# Designing a nanobody against a HotDog ACOT-type domain

This site on a HotDog ACOT-type domain-containing protein poses a mixed chemical problem. Exposed valine, isoleucine, methionine and proline side chains lie beside a polar loop and a charged helix. A binder has to cover nonpolar surface while compensating any polar groups it cuts off from water.

Target sequence: MRGERWEHIDNMTSEPFSIEPVVLIQEVFPGDTNAYNTLFGGRLLSMMDTAAGIVSSKFAHRQFVTVSIDALKFKKPAYQGDLIEVTAKVVFTSTHTAGCHVVARRIDRSVWETEDICSGFFFMVAIDSQMRPIPIPQFEPQNAEEQQLWDEAKSARDAMKSND

Starting nanobody (VHH): QVKLEESGGGSVQTGGSLRLTCAASGRTDSFLRMGWFRQAPGKEREFVSGIIGFGGRPGYADSVKGRFTISRDNAKNTVDLQMNSLKPEDTAIYYCAALILNDNPDEPDDKEYWGQGTQVTVSS

This is the structural model for those sequences.
Amino acid sequence: MRGERWEHIDNMTSEPFSIEPVVLIQEVFPGDTNAYNTLFGGRLLSMMDTAAGIVSSKFAHRQFVTVSIDALKFKKPAYQGDLIEVTAKVVFTSTHTAGCHVVARRIDRSVWETEDICSGFFFMVAIDSQMRPIPIPQFEPQNAEEQQLWDEAKSARDAMKSND
Amino acid sequence: QVKLEESGGGSVQTGGSLRLTCAASGRTDSFLRMGWFRQAPGKEREFVSGIIGFGGRPGYADSVKGRFTISRDNAKNTVDLQMNSLKPEDTAIYYCAALILNDNPDEPDDKEYWGQGTQVTVSS
Repeated sequence: MRGERWEHIDNMTSEPFSIEPVVLIQEVFPGDTNAYNTLFGGRLLSMMDTAAGIVSSKFAHRQFVTVSIDALKFKKPAYQGDLIEVTAKVVFTSTHTAGCHVVARRIDRSVWETEDICSGFFFMVAIDSQMRPIPIPQFEPQNAEEQQLWDEAKSARDAMKSND
Repeated sequence: QVKLEESGGGSVQTGGSLRLTCAASGRTDSFLRMGWFRQAPGKEREFVSGIIGFGGRPGYADSVKGRFTISRDNAKNTVDLQMNSLKPEDTAIYYCAALILNDNPDEPDDKEYWGQGTQVTVSS
């Protein structure tokens, strides 16, 4: 059902099923931290990658795989006991790729204040059950802010292609 | 330029095992998917197994699930296919294939690279 269902839905529409962002909230447990009680960067990236996969699948009703992560900025640490809020939104598309802008914030539960801790672009490619790239619906920027994020994502993706 | 070299093919009896290795050189950091296809006499080439994406997610054709295991060594730029419980139906030329996705809004110019193939023969 999985591969055939995804492929069947593909033939029914060319517009996104949803353009709404996804917000995930997870707690930082002791097992997620290093000897200084700070959240492992790899664990944080895993949380962000999960959000990118969910938002792209919600956008296109496809299976996606992460092919690259770009413009990643680790701004501040997060600590044991914090909540991590991850917001992901599709901001760029090409024929097979959704570019997701992903922002992670920490919530300090002692004062209930938030601050940005990491952001980046996750490039997700839609695939079928035989690992072939398949077309996705296209995102259309509707204002200057969306166009700015589109341009930033495209620039990040293109810099990787032109390198080497 | 990208080059793919297969090794590990050969002949075994039903129930036997073989391990195929594909060594890649060139612009290997650009591969979206690396994996194996096979072609039996008189049949079209078919997907067998692959590793795809940044995290290296494995995938398998239904006909080989549970019997074949794919693995990747990023330091060596190799992909191995461990083939267990082989059947006569697995007899084919096995090709290593690597895909670079040039995903451009102006009609992507995807590039797929192929090895020369290695024969696997499973006798009754």

Every structure and outcome here comes from computational prediction, with nothing measured at the bench. Numbering runs sequentially along each chain, not by an antibody scheme, and residues belong to the binder unless marked as the target's.

## Round 1

Phe54Leu/Pro105Ala/Pro108Ser scores above the starting design and becomes the running best. In CDR2, Leu54 keeps phenylalanine's backbone hydrogen bond to target Thr66 and its contact with target Val67, and also reaches target Ser68 and Ile69. Leucine may fit this strand better than a flat ring, but two CDR3 prolines go at the same time, so the credit can't be assigned.

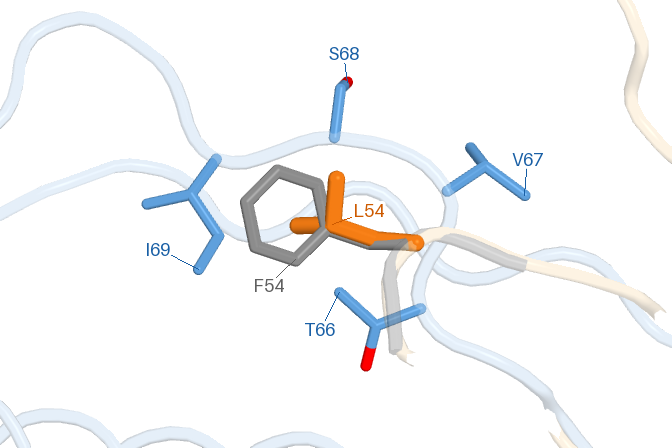
Phe54Leu, with the old side chain gray, the new one orange and target Thr66 to Ile69 blue. The close-ups each come from a single predicted structure, whose polar contacts are dashed; a bond that most other predictions lack is treated as absent in the text.

## Round 2

Gly53Ser/Asp103Thr ranks far lower than the running best, and no reliable binding mode emerges. Asp103 in CDR3 had hydrogen-bonded to target Ser94, His96 and Thr97, a network that neutral threonine may not sustain. The CDR2 mutation could equally be responsible.

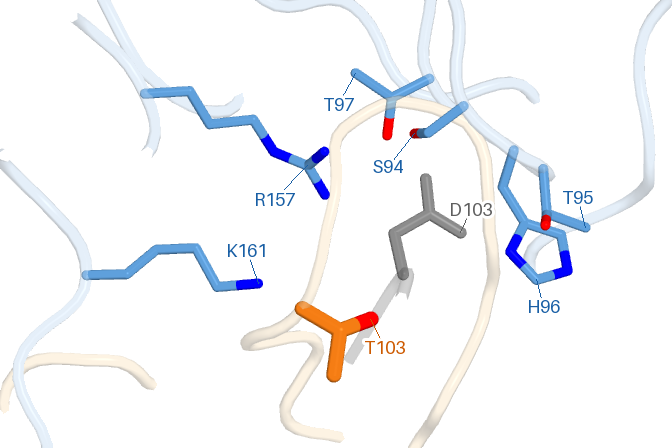
Asp103Thr laid onto the earlier pose, near target Ser94 to Thr97.

## Round 3

Arg27Leu/Ile52Leu/Gly55Leu scores far below the running best. In CDR2, Ile52 had covered target Val65, Ile127 and Met131, whereas Leu52 keeps only the methionine. Leu55 picks up target Asp49, and the pose shifts. Isoleucine's branching may suit this patch, though that mutation is never tested alone.

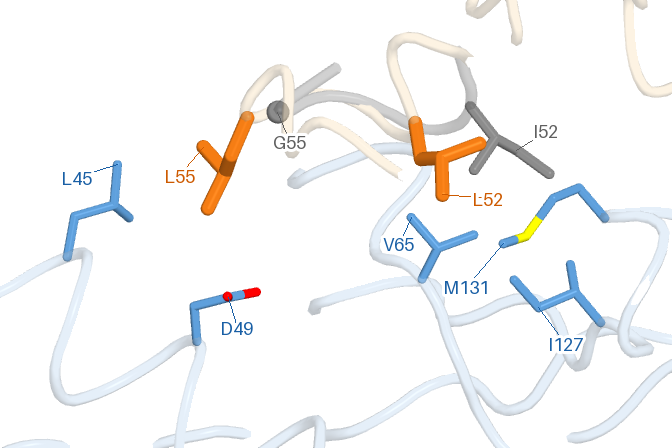
Ile52Leu and Gly55Leu with target Asp49, Val65, Ile127 and Met131.

## Round 4

Asn104Thr ranks higher and is carried forward. This CDR3 asparagine had no lasting partner, while threonine rests against target Lys161, plausibly using its methyl group on the lysine's hydrocarbon stem. Nearby, Asn102 meets the same lysine and Ala105 settles against target Phe92 and Lys154, suggesting a better-seated loop.

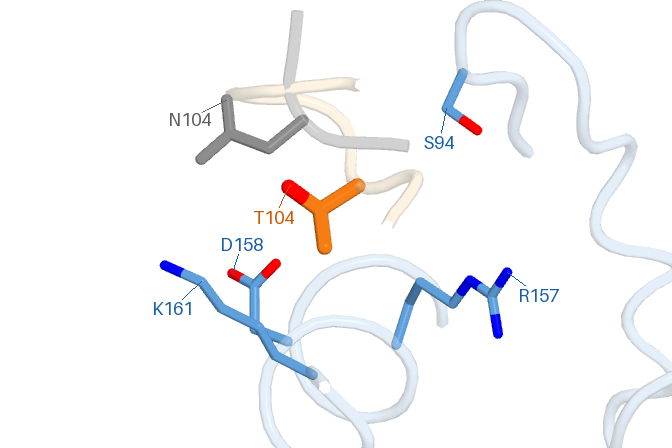
Asn104Thr near target Asp158 and Lys161, with the old binder laid onto the new pose.

## Round 5

With Gly59Ser/Leu99Tyr/Leu101Pro, the design ranks far lower and cannot be placed with confidence. In CDR3, Leu99 had touched target Pro133, and Leu101 target Val125 and Pro133. Proline may distort the loop, or tyrosine may be too bulky or polar here.

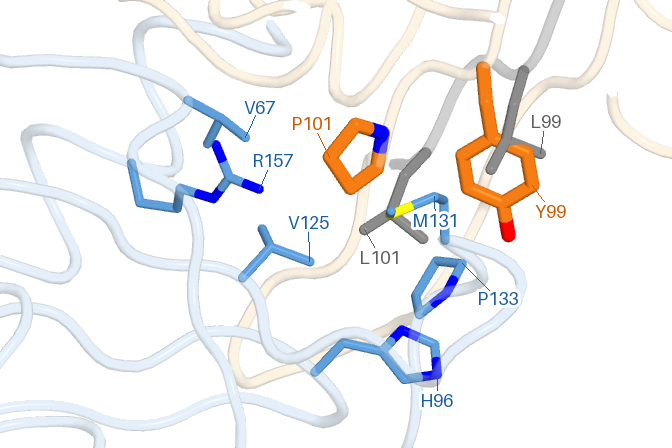
Leu101Pro and Leu99Tyr with target Val125, Met131 and Pro133.

## Round 6

Leu54Gln alone scores far below the running best. The pose shifts, and residue 54 loses both its backbone hydrogen bond and its packing along target Thr66 to Ile69. A polar amide is probably a poor substitute for leucine against this partly nonpolar strand.

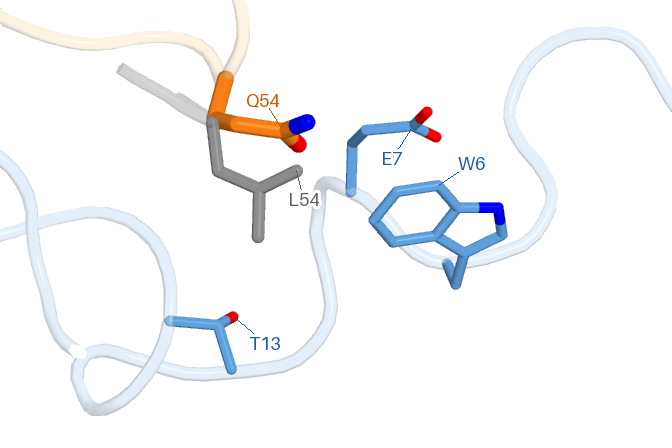
Leu54Gln near target Trp6, Glu7 and Thr13, with the old binder laid onto the new pose.

## Round 7

Arg57Gly/Leu101Met ranks far lower. Met101 retains leucine's contacts with target Val125 and Pro133, and Arg57 had only grazed the surface. Elsewhere in CDR2, however, Ile52 leaves target Ile127, and Leu54 loses target Ile69 and its backbone hydrogen bond. Arg33 also approaches the like-charged target Arg132. Glycine may loosen CDR2, but the cause is unresolved.

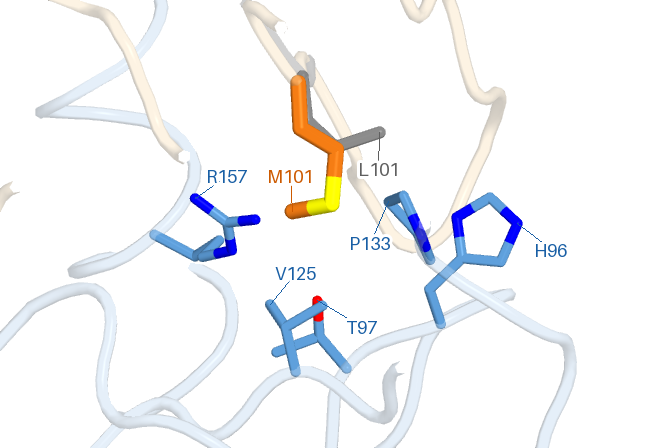
Leu101Met with target His96, Val125 and Pro133.

## Round 8

Ser30Thr/Asp103Ser/Thr104Ser scores below the running best. Ser103 gives up aspartate's hydrogen bonds to the target's Ser94 to Thr97 loop. Glu107 steps in to bond with that loop and Ser104 bonds to target Asp158, which may cushion the loss. Residue 30 in CDR1 stays unengaged.

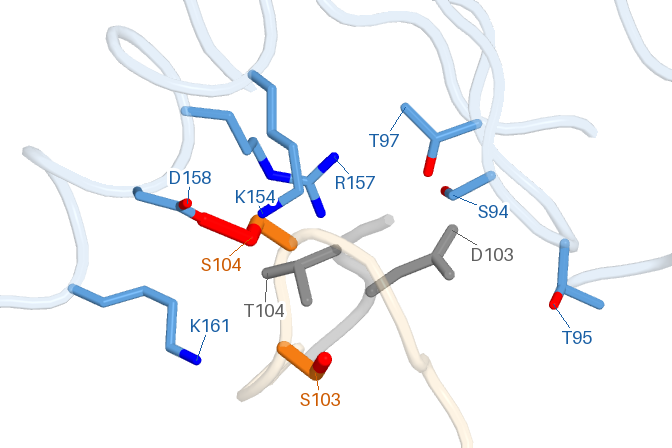
Asp103Ser and Thr104Ser with target Ser94, Thr97, Arg157 and Asp158.

## Round 9

Ser30Gln/Asp103Gln/Thr104Gln ranks far lower than the running best. Gln103 lies against target Lys161 instead of bonding to the polar loop, and Gln104 only brushes that lysine. Longer, neutral glutamine seems unable to stand in for a compact carboxylate, although the other mutations may contribute.

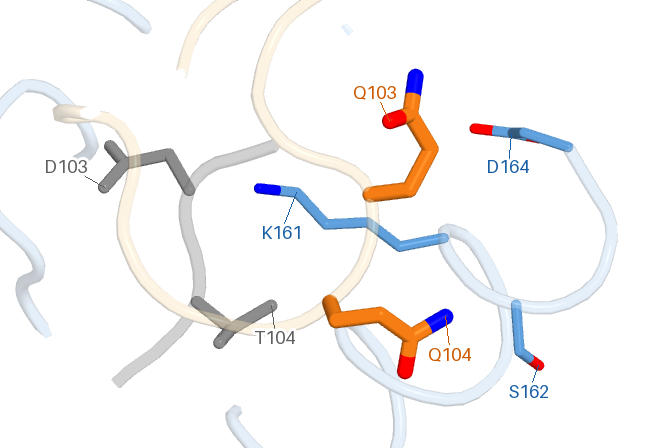
Asp103Gln and Thr104Gln near target Lys161, Ser162 and Asp164, with the old binder laid onto the new pose.

## Round 10

Arg33Pro/Gly50Ser/Asp103Gly scores far below the running best, in a different pose. Gly103 keeps only the backbone hydrogen bond to target Arg157, having no side chain to offer the polar loop. In CDR1, residue 33 moves from target Met131 to target Val65 and Val67. Either change could drive the rearrangement.

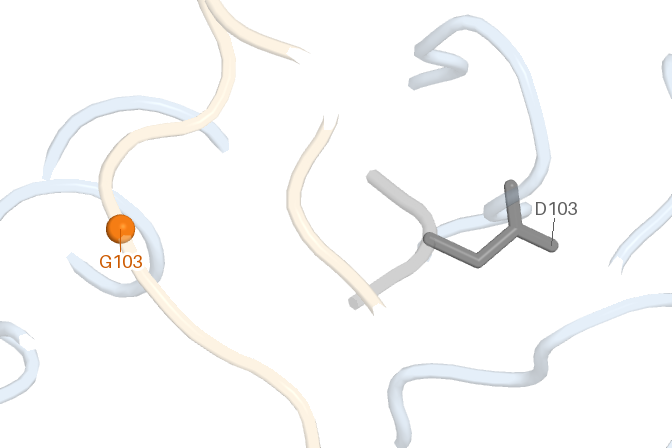
Asp103Gly, with the old binder laid onto the new pose and no target residue near enough to draw.

## Round 11

Gly50Tyr/Leu54Gln ranks far lower, with no dependable pose. Glutamine at 54 was already very costly alone, so removing leucine from the target strand could account for this. Little can be concluded about Tyr50.

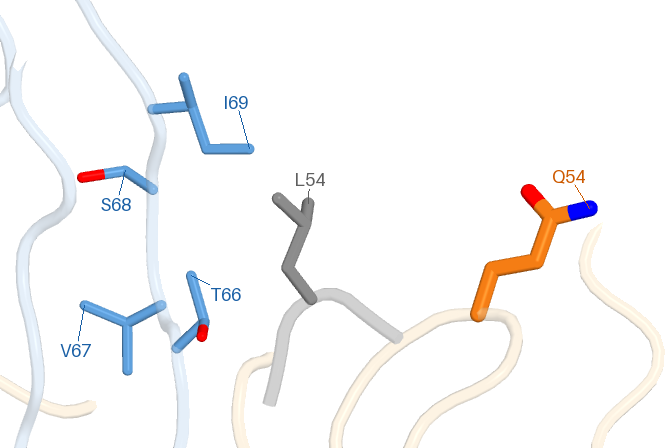
Leu54Gln laid onto the earlier pose, beside target Thr66 to Ile69.

## Round 12

The CDR1 pair Arg27Asn/Ser30Leu scores far below the running best. Arg27's salt bridge to target Asp164 disappears, and neither new side chain finds a partner. CDR3 also loses contacts with target His96, Lys154 and Lys161, so the damage may extend beyond the charge pair.

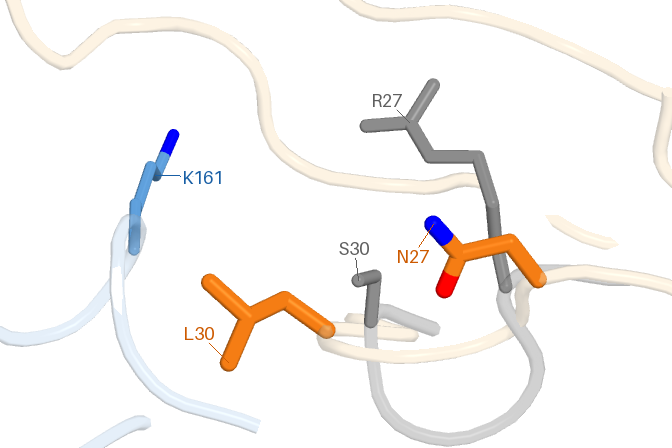
Arg27Asn and Ser30Leu with target Lys161, the old binder laid onto the new pose.

## Round 13

Gly53Ser by itself ranks far lower and leaves the pose uncertain. Glycine had merely skimmed target Val65 and Thr66, so lost contacts don't explain the drop. Serine may disturb the local CDR2 conformation. This mutation could also account for round 2, leaving Asp103Thr's own effect unknown.

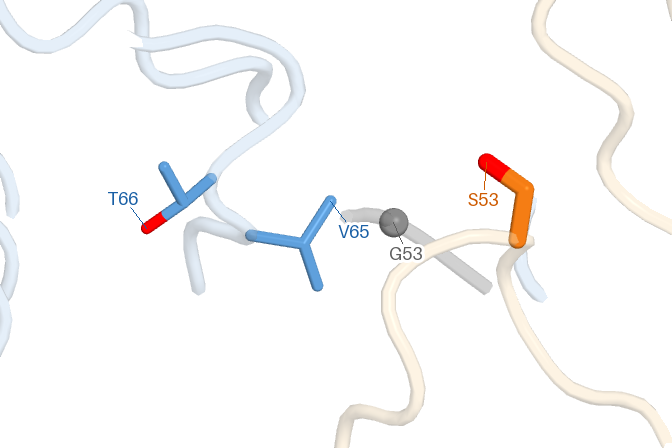
Gly53Ser laid onto the earlier pose, beside target Val65 and Thr66.

## Round 14

Gly50Tyr/Leu99Phe scores below the running best. Tyr50 in CDR2 makes fuller contact with target Met131, and Phe99 keeps target Pro133. Meanwhile Leu32, Arg33 and framework Phe47 lose target Val67, Met131 and Gln130, respectively. The rings may be displacing their neighbours.

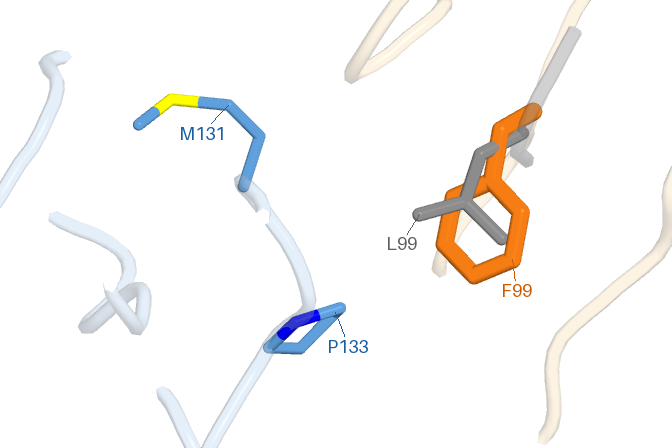
Leu99Phe with target Met131 and Pro133.

## Round 15

Ser30Glu/Asp110Ile ranks higher and becomes the running best. Neither position had a steady partner before. Now Glu30 hydrogen-bonds to target Ser162, Ile110 in CDR3 lies against target His96 and Pro133, and Glu112 gains a salt bridge to target Arg132. Both glutamate's reach and isoleucine's nonpolar surface plausibly help, but their effects aren't separated.

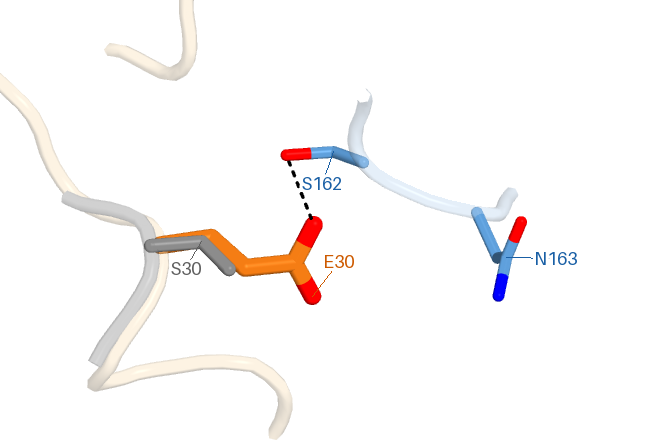
Ser30Glu with target Ser162 and Asn163.

## Round 16

Asp106Glu scores about level with the running best and is not kept. Either acid at this CDR3 position pairs with target Lys154 while sitting near the like-charged target Asp158. Arg27 and Lys111 lose their salt bridges to target Asp164, and Glu30 its hydrogen bond, suggesting these links are not essential.

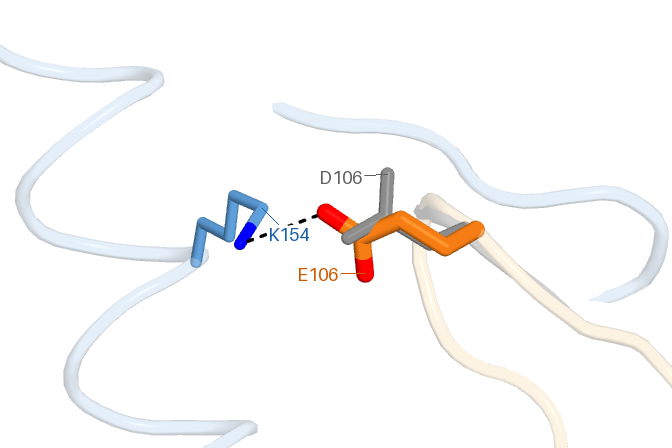
Asp106Glu with target Lys154.

## Round 17

Leu32Met/Arg33Gln/Gly53Leu ranks about the same, so the running best stands. Met32 adds contact with target Val125 and Gln33 bonds to the backbone of target Met131, perhaps offsetting Leu54's lost backbone hydrogen bond. Leu53 has no stable contact, yet is tolerated in this company, so size alone is unlikely to explain the result with serine.

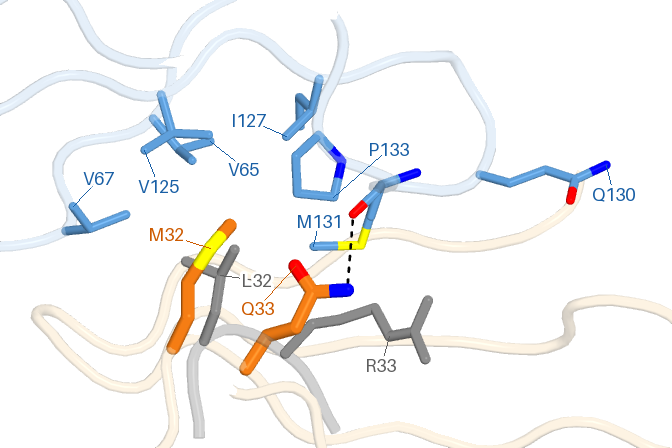
Leu32Met and Arg33Gln with target Val67, Val125, Met131 and Pro133.

## Round 18

Leu54Lys/Asn102Arg scores far below the running best, and no convincing complex is predicted. Lysine puts a charge where leucine covered the target strand, echoing the polar glutamine tried there. Arginine also replaces a CDR3 asparagine that had hydrogen-bonded to target Ser162, so both may contribute.

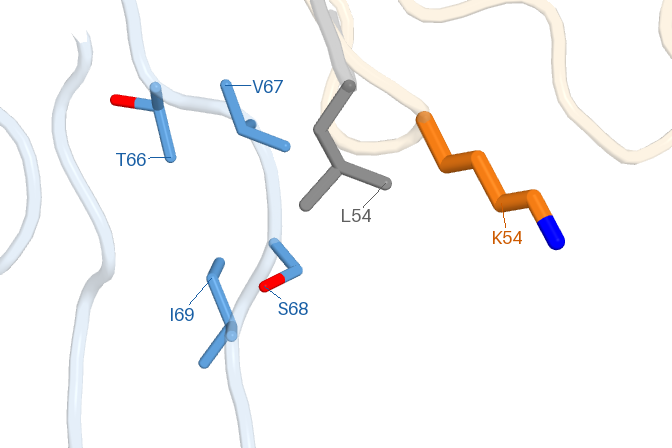
Leu54Lys with target Thr66 to Ile69.

## The final design

The best design comes from round 15 and ranks far higher than the start. It carries Ser30Glu/Phe54Leu/Asn104Thr/Pro105Ala/Pro108Ser/Asp110Ile.

Final sequence: QVKLEESGGGSVQTGGSLRLTCAASGRTDEFLRMGWFRQAPGKEREFVSGIIGLGGRPGYADSVKGRFTISRDNAKNTVDLQMNSLKPEDTAIYYCAALILNDTADESDIKEYWGQGTQVTVSS

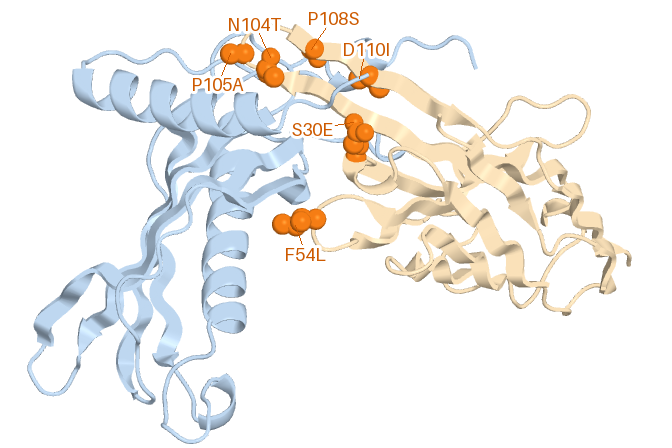
The final complex, with the target pale blue, the binder pale orange and side chains that differ from the start as orange spheres.

## What this target wants from a binder

The predictions favor an aliphatic core: Leu54 along target Thr66 to Ile69, Ile52 over target Val65, Ile127 and Met131, and Leu32, Leu99, Leu101 and Ile110 around target Pro133. Beside that core, they favor a short carboxylate at 103 to accept hydrogen bonds from target Ser94 to Thr97, and threonine at 104, the only gain traced to a single mutation.

At the rim, the favored design matches polar partners, with Glu30 and Asn102 at target Ser162, Arg27 at target Asp164, and acids at 106, 107 and 112 facing target Lys154, Lys161 and Arg132. Either aspartate or glutamate serves at 106.

For predicted binding, the clearest things to avoid are glutamine at 54 and serine at 53. Combined mutations also argue, less directly, against lysine at 54, replacing Asp103, Ile52 or Arg27, proline at 101, and aromatic rings at 50 and 99.